# Side-chain replacements in a nanobody against a phage RyR domain protein

The target is the RyR domain containing protein of Olleya phage Harreka_1.

Target sequence: MEKLEQIAKTCHAVHRAYCLQAGIKTQPEWDEVKTEHKLTVFSTIEKILSGEIKTQAQSHKNFVSFKKSNGWEYGVNYSVDLKTNPRLVENFEHLHLEDRIKESVFLECVKSFIN

Starting nanobody, numbered sequentially along the chain: QVQLQESGGGLVQAGGSLRLSCAASGSIASKFPMGWYRQAPGKEREQVAGITRKGYTLYADSVKGRFTISRDNDTVYLQMNSLKPEDTAVYYCAAYQTPYGAFPDPIFYWGQGTQVTVSS

Folding the sequences together gives this model.
Amino acid sequence: MEKLEQIAKTCHAVHRAYCLQAGIKTQPEWDEVKTEHKLTVFSTIEKILSGEIKTQAQSHKNFVSFKKSNGWEYGVNYSVDLKTNPRLVENFEHLHLEDRIKESVFLECVKSFIN
Amino acid sequence: QVQLQESGGGLVQAGGSLRLSCAASGSIASKFPMGWYRQAPGKEREQVAGITRKGYTLYADSVKGRFTISRDNDTVYLQMNSLKPEDTAVYYCAAYQTPYGAFPDPIFYWGQGTQVTVSS
């Protein structure tokens, strides 16, 4: 429990530092993050530590699968009304560079805690 | 498609207990974190408790020690003990996920809500 939160605090801070330097919108500091977001962070970390997610491609696949099962599809613009999201591309390699970097930074940070 | 149905709400005296249930339908619902939210009249909806697929739990400070979230396959429970009038609200079950590292675009599946009323 305490180890899981330590990993989350560290990797959130590293990811946030990248986003701030890149001019990308990001979450507030960990202590100000809403509890629902913390829960998703813990869930993602659990999957990485268990080996369920080993690569950025696996993480992206999980995101795409979840959104598509909810009726979302690829669209050039983000739209709640149309349920479109430009990040719903089939392959991780087709994401914009900034999205690939920030996902890679988080994943690699969490993996650094694996023995 | 994931569908969530809450049950177990009602009227209870202060100090009493209720157990809420949330039945999740859909082939992937059990693979996501689940939670309970509540909304009192005139207030913003707030998270009460959450649980990951592997069983890691989070609680709002206002309910720690009194409420317990648990999970059994596609059903999530909220055991509410030592209820106070301040716990009066509509309680919503939720399932949600975002990949960490992406700017938030969470998908929330919400139930219809169940009323909990705690009389003094």

All structures and binding outcomes here come from computation rather than experiment.

## CDR1 and CDR2 near target L39, and the CDR3 loop

The first mutant carries P33K in CDR1, where the proline rests against target L39 and S43. Predicted affinity is lower, and the starting design remains the running best. The mutant cannot be placed reliably on the target, so its contacts are unknown. A long, charged side chain may be hard to accommodate beside a leucine.

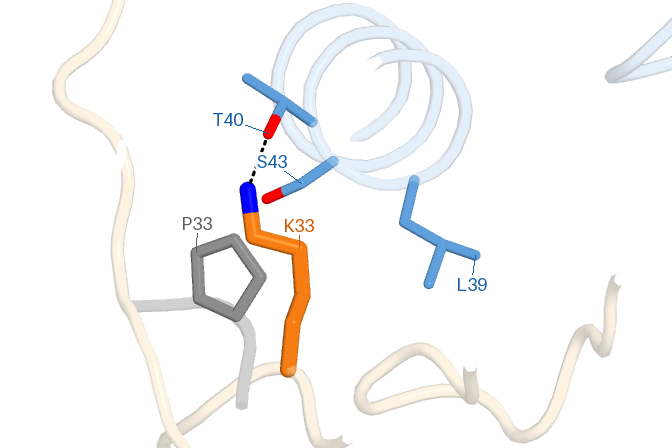
Binder replacement P33K beside target L39, T40 and S43, with the old side chain gray, the new one orange and target residues blue. Throughout, dashed lines are the polar contacts of just the one model drawn; a bond that most other predictions lack is treated as absent in the text.

G50M+T52K alters CDR2. The glycine only grazes target L39, while the threonine contacts L39 and hydrogen-bonds to target E46. The pair is predicted to be damaging and is dropped. No dependable binding geometry emerges. Lysine could in principle pair with E46, but the added bulk at either position may crowd the target helix.

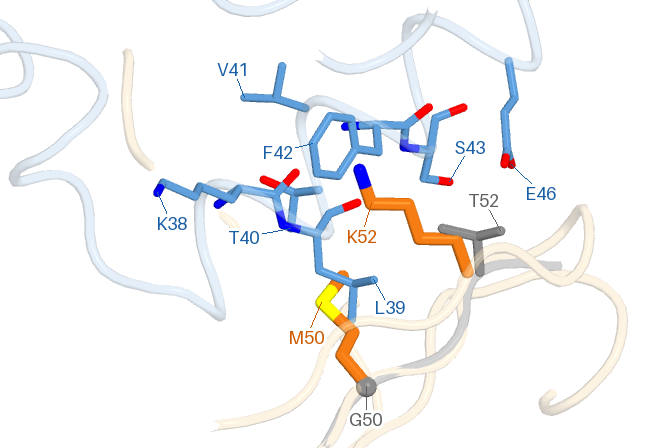
G50M+T52K laid onto the earlier design's pose, near target L39, F42, S43 and E46.

Y56V+T98S+Y100S shortens side chains in CDR2 and CDR3. Binder Y56 lies against target M1, L4 and F42, binder T98 brushes target T40 and T44, and binder Y100 meets target T44 and F106. This mutant has lower predicted affinity than the starting design. Its placement is uncertain, and although lost nonpolar surface is a plausible cause, no single replacement can be blamed.

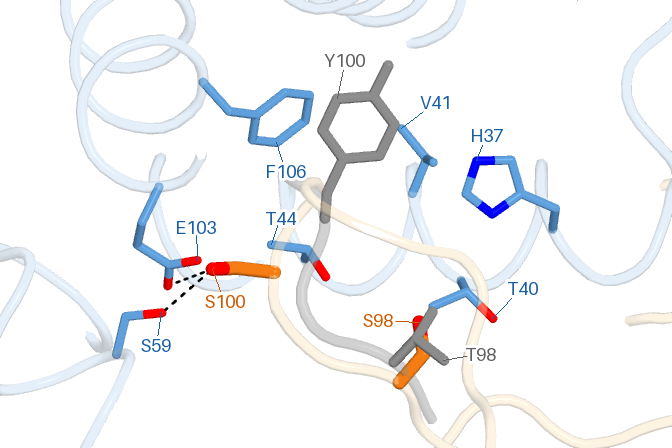
T98S and Y100S among target residues including T40, T44 and F106.

G50I changes only the CDR2 glycine that skims target L39. The replacement is predicted to be damaging, so the glycine stays. The complex is again too uncertain to assign contacts. Both mutants with a large residue here fare poorly, which suggests that there is little room at this position.

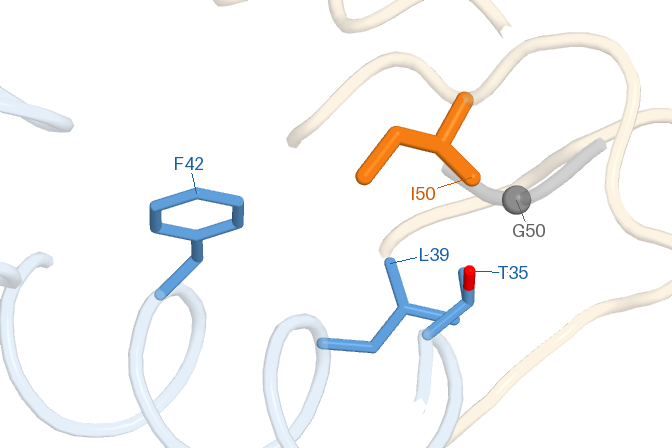
G50I facing target T35, L39 and F42.

## The middle of CDR3

F103L puts an aliphatic side chain in place of a binder ring that leans on target T26. It is predicted to be tolerated, without a gain, and is not carried forward. The leucine makes only glancing contact with target K25 and T26, so the ring's packing there probably contributes little.

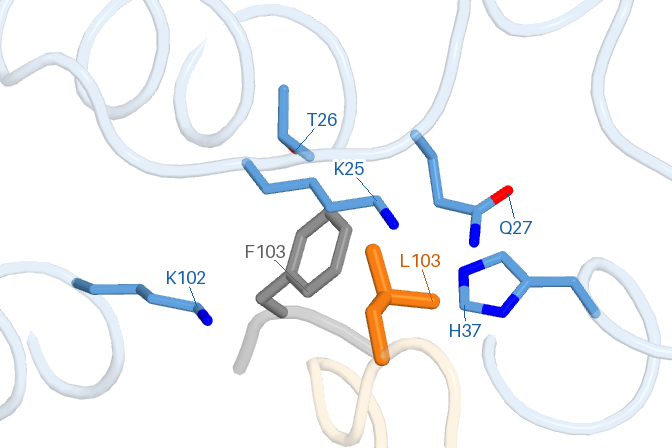
F103L near target K25, T26 and Q27.

P99Y+P104F replaces two CDR3 prolines, the first packed against target F63 and the second just reaching target Q27. Predicted affinity is higher, and this mutant becomes the running best. Binder Y99 retains the F63 contact and hydrogen-bonds to target R87 and E103, while binder F104 meets target Y78.

Elsewhere in the loop, binder T98 gains hydrogen bonds to target T44 and K47, and binder Y100 to target H15. Binder D105 loses its interactions with target K67, including a salt bridge. The benefit may come from added aromatic surface, a less constrained backbone or both, and it cannot be assigned to either replacement alone.

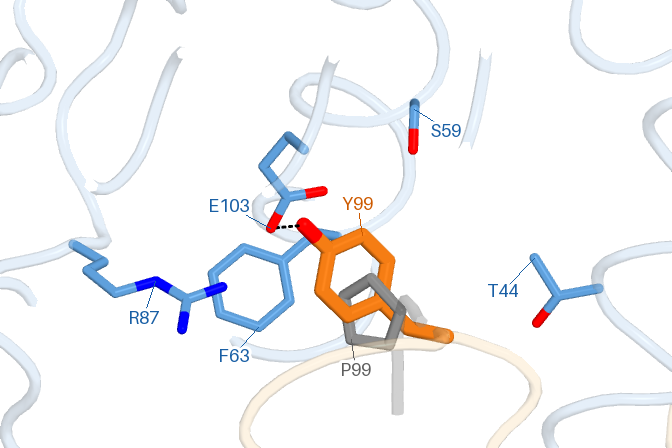
P99Y with target F63, R87 and E103 nearby.

G101P replaces a CDR3 glycine that has no persistent contact with the target. The change is predicted to be advantageous and is kept. The proline packs against target E103 and F106, and binder T98, F103 and F104 pick up contacts with target T40, K102 and E36, respectively. Some interactions disappear, including that of binder F32 with target F66. Proline probably supplies a compact nonpolar surface while restricting the loop to a suitable shape.

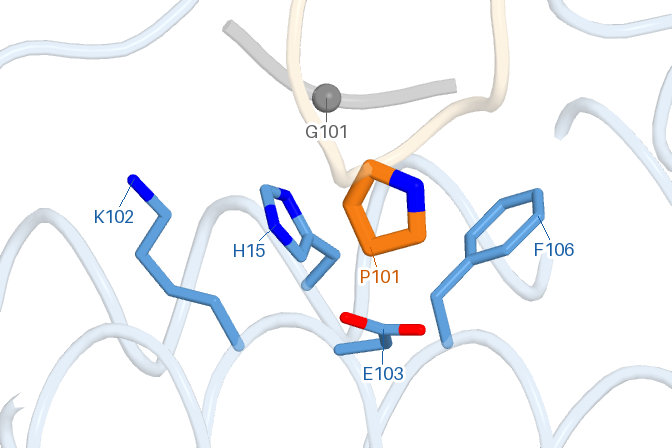
G101P beside target H15, K102, E103 and F106.

## CDR1 position 33 and the flank of CDR3

P33I acts on the CDR1 proline, which in the running best touches target L39. Predicted affinity is higher with isoleucine, and it joins the running best. The new side chain spans target L39, T40 and S43, and binder F32 regains target F66. Binder Y96 shifts from target L39 to E36 and T40, while binder K54 loses a backbone hydrogen bond to target E46. Unlike lysine, isoleucine can plausibly cover this stretch of helix without burying a charge.

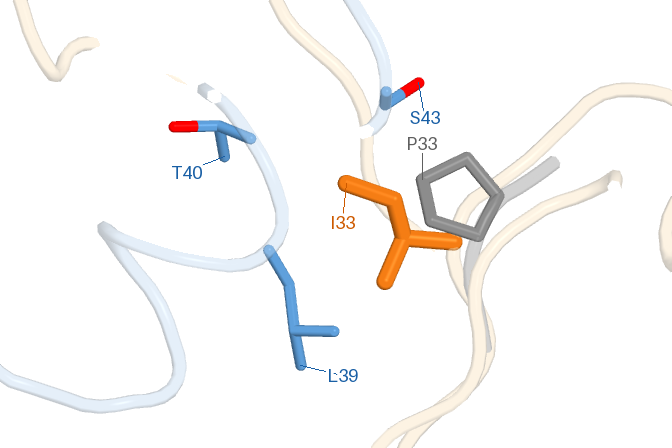
P33I against target L39, T40 and S43.

I33K+F104L exchanges that isoleucine, seated on target L39, T40 and S43, together with the CDR3 phenylalanine that now lies against target E36, H37 and T40. The combination is predicted to be severely damaging and is discarded. It yields no trustworthy arrangement of the complex. The result is consistent with the earlier cost of lysine at binder position 33, although losing the F104 ring may also contribute.

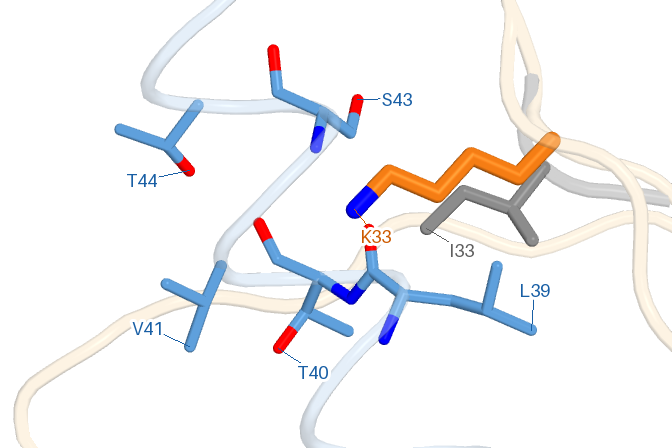
I33K laid onto the earlier design's pose, near target L39, T40 and S43.

I107Y enlarges a CDR3 residue that contacts target F66, K67 and N70. Predicted affinity is lower, and isoleucine is retained. The tyrosine still reaches F66 and N70 but no longer packs against K67, and binder R53 comes close to the similarly charged target K47. A flat ring may fit this site less well than a compact, branched side chain.

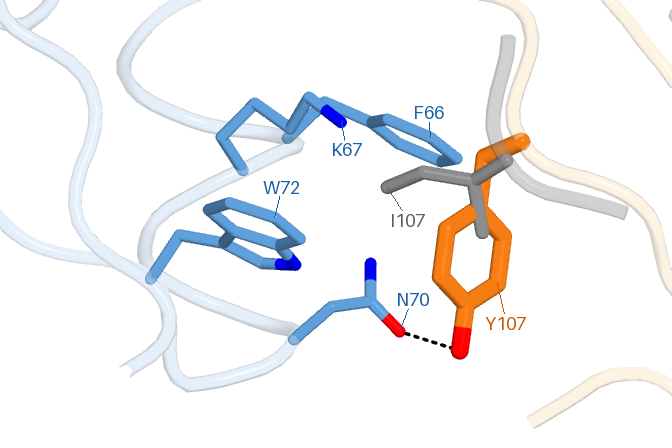
I107Y beside target F66, K67, N70 and W72.

I33L swaps the CDR1 isoleucine on target L39, T40 and S43 for its isomer. The replacement is predicted to be damaging, leaving the running best unchanged. Leucine touches the same residues, so its own contacts do not explain the difference. Hydrogen bonds are lost from binder Q47 to target T35 and from binder Q97 to target K47, perhaps because the altered branching shifts how the nanobody sits.

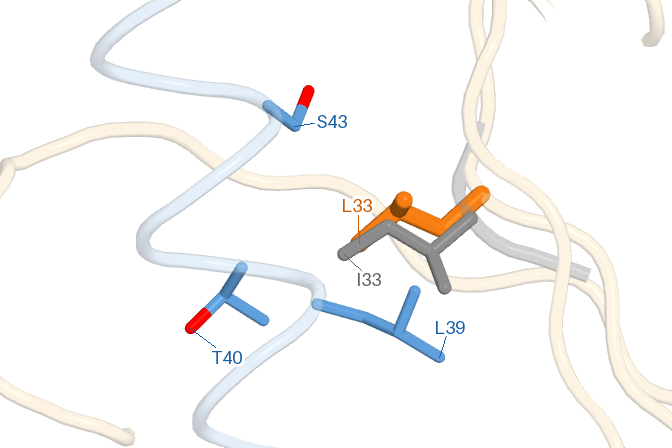
I33L against target L39, T40 and S43.

## CDR3 near target E103 and CDR2 near target E46

Y100S removes a CDR3 ring that contacts target H60, F63 and E103 and hydrogen-bonds to H60. Predicted affinity is essentially unchanged, and the running best keeps tyrosine. Serine hydrogen-bonds to target E103, while binder P101 and A102 gain packing against the same helix, which may compensate for the ring. This replacement was also part of Y56V+T98S+Y100S, but the loop has since changed, so its role there remains unresolved.

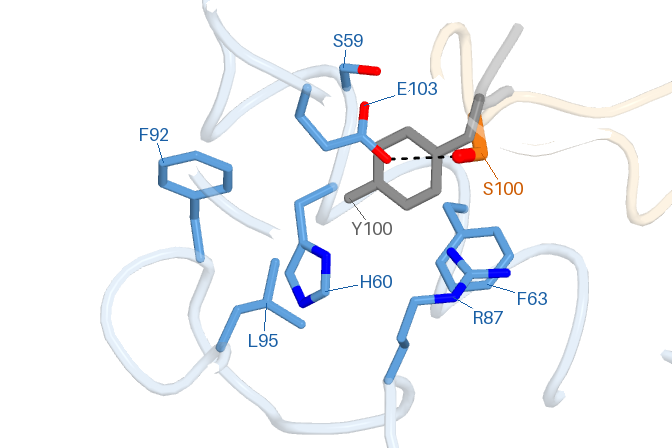
Y100S among target residues including H60, F63 and E103.

F103Y adds a hydroxyl to the binder ring that now rests on target R87. It is predicted to be tolerated but brings no advantage, and is not adopted. The tyrosine touches target R87, D99, K102 and E103 and hydrogen-bonds to D99. These wider contacts do not account for the neutral result, though the cost of removing water from polar groups may offset them.

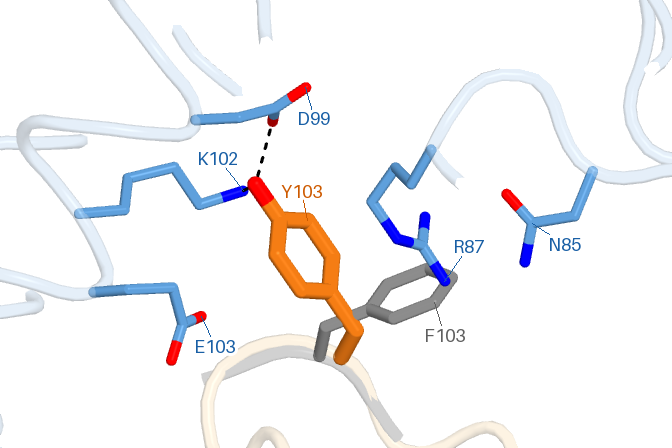
F103Y near target R87, D99, K102 and E103.

M34L+Y56T+A102N changes a residue in each CDR. Binder M34 has no stable target contact, binder Y56 lies on target M1, L4 and F42 and hydrogen-bonds to target E5, and binder A102 touches target H15. Together the replacements give higher predicted affinity, and all enter the running best.

Binder L34 still makes no lasting contact. Binder T56 preserves the nonpolar packing and hydrogen-bonds to target E46 instead of E5, while binder T52 gains contact with target S43. Binder N102 keeps the H15 contact and forms hydrogen bonds to target E103, to the backbone of target K102 and, through its own backbone, to target Q27. These short polar side chains offer a likely explanation, but no mutant separates the three effects.

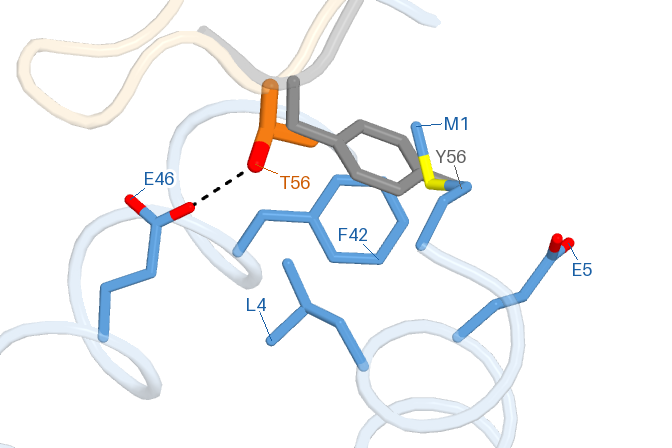
Y56T with target M1, L4, E5, F42 and E46.

## The base of CDR3

Q97L replaces a binder glutamine that hydrogen-bonds to target K47 and lies against target F66. Predicted affinity stays about level, so glutamine remains. Leucine keeps the F66 contact but cannot form the hydrogen bond. Either that bond is worth little, or a more nonpolar partner for the ring makes up for it.

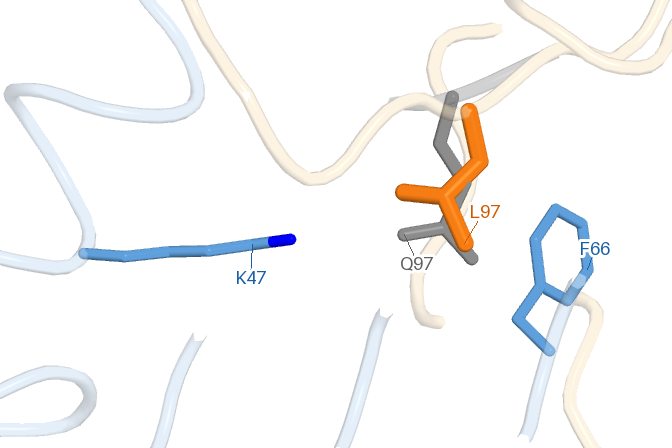
Q97L beside target K47 and F66.

F108Y extends a binder ring that only just reaches target E36. The replacement is predicted to be neutral and is not carried forward. The tyrosine hydrogen-bonds to E36, but this may merely replace similar bonds that both groups would make with water.

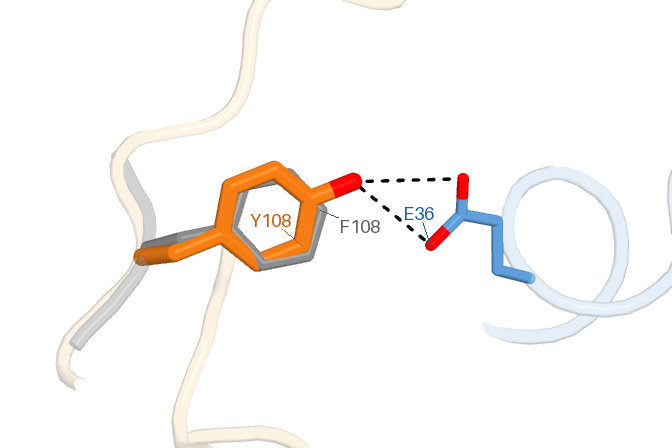
F108Y next to target E36.

## The interface as a whole

The best design overall is P33I+M34L+Y56T+P99Y+G101P+A102N+P104F. Its predicted affinity is much higher than that of the starting nanobody, and its interface is modelled with confidence.

Final sequence: QVQLQESGGGLVQAGGSLRLSCAASGSIASKFILGWYRQAPGKEREQVAGITRKGTTLYADSVKGRFTISRDNDTVYLQMNSLKPEDTAVYYCAAYQTYYPNFFDPIFYWGQGTQVTVSS

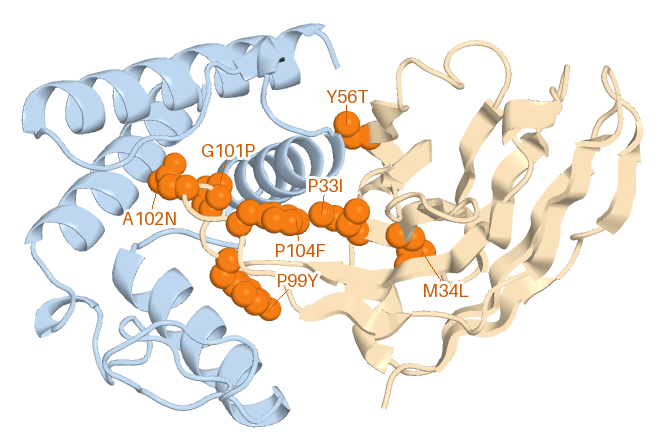
The whole final complex, with the target pale blue, the binder pale orange and side chains that differ from the start as orange spheres.

Along the target helix that runs from T35 to K47, the predictions favor closely fitting, uncharged side chains. Isoleucine is preferred at binder position 33 over proline, leucine or lysine, and glycine at position 50 over the bulky residues tried. Binder L58 covers target L39 and F42, while binder T52 and T56 combine packing with hydrogen bonds to target E46. Binder R53 adds a salt bridge to target E52.

In CDR3, the predictions favor the aromatic pair Y99 and F104 with proline at 101. In the final model, binder Y99 lies on target N62, F63 and F66, binder P101 on target V41, T44 and F106, and binder F104 on target E36, H37 and T40. These partners differ from those first seen, so the loop is best judged as a unit. Binder N102, supported only as part of a combined mutant, supplies hydrogen bonds around target E103. Binder D105 again pairs with target K67, and binder I107 fits against target F66, K67 and N70.

Binder positions 97, 100, 103 and 108 tolerate the single replacements tried, and an extra hydrogen bond at 103 or 108 does not by itself raise predicted affinity. The predictions argue against lysine or leucine at binder position 33, bulk at 50, tyrosine at 107, and the combined shortening Y56V+T98S+Y100S in the starting design.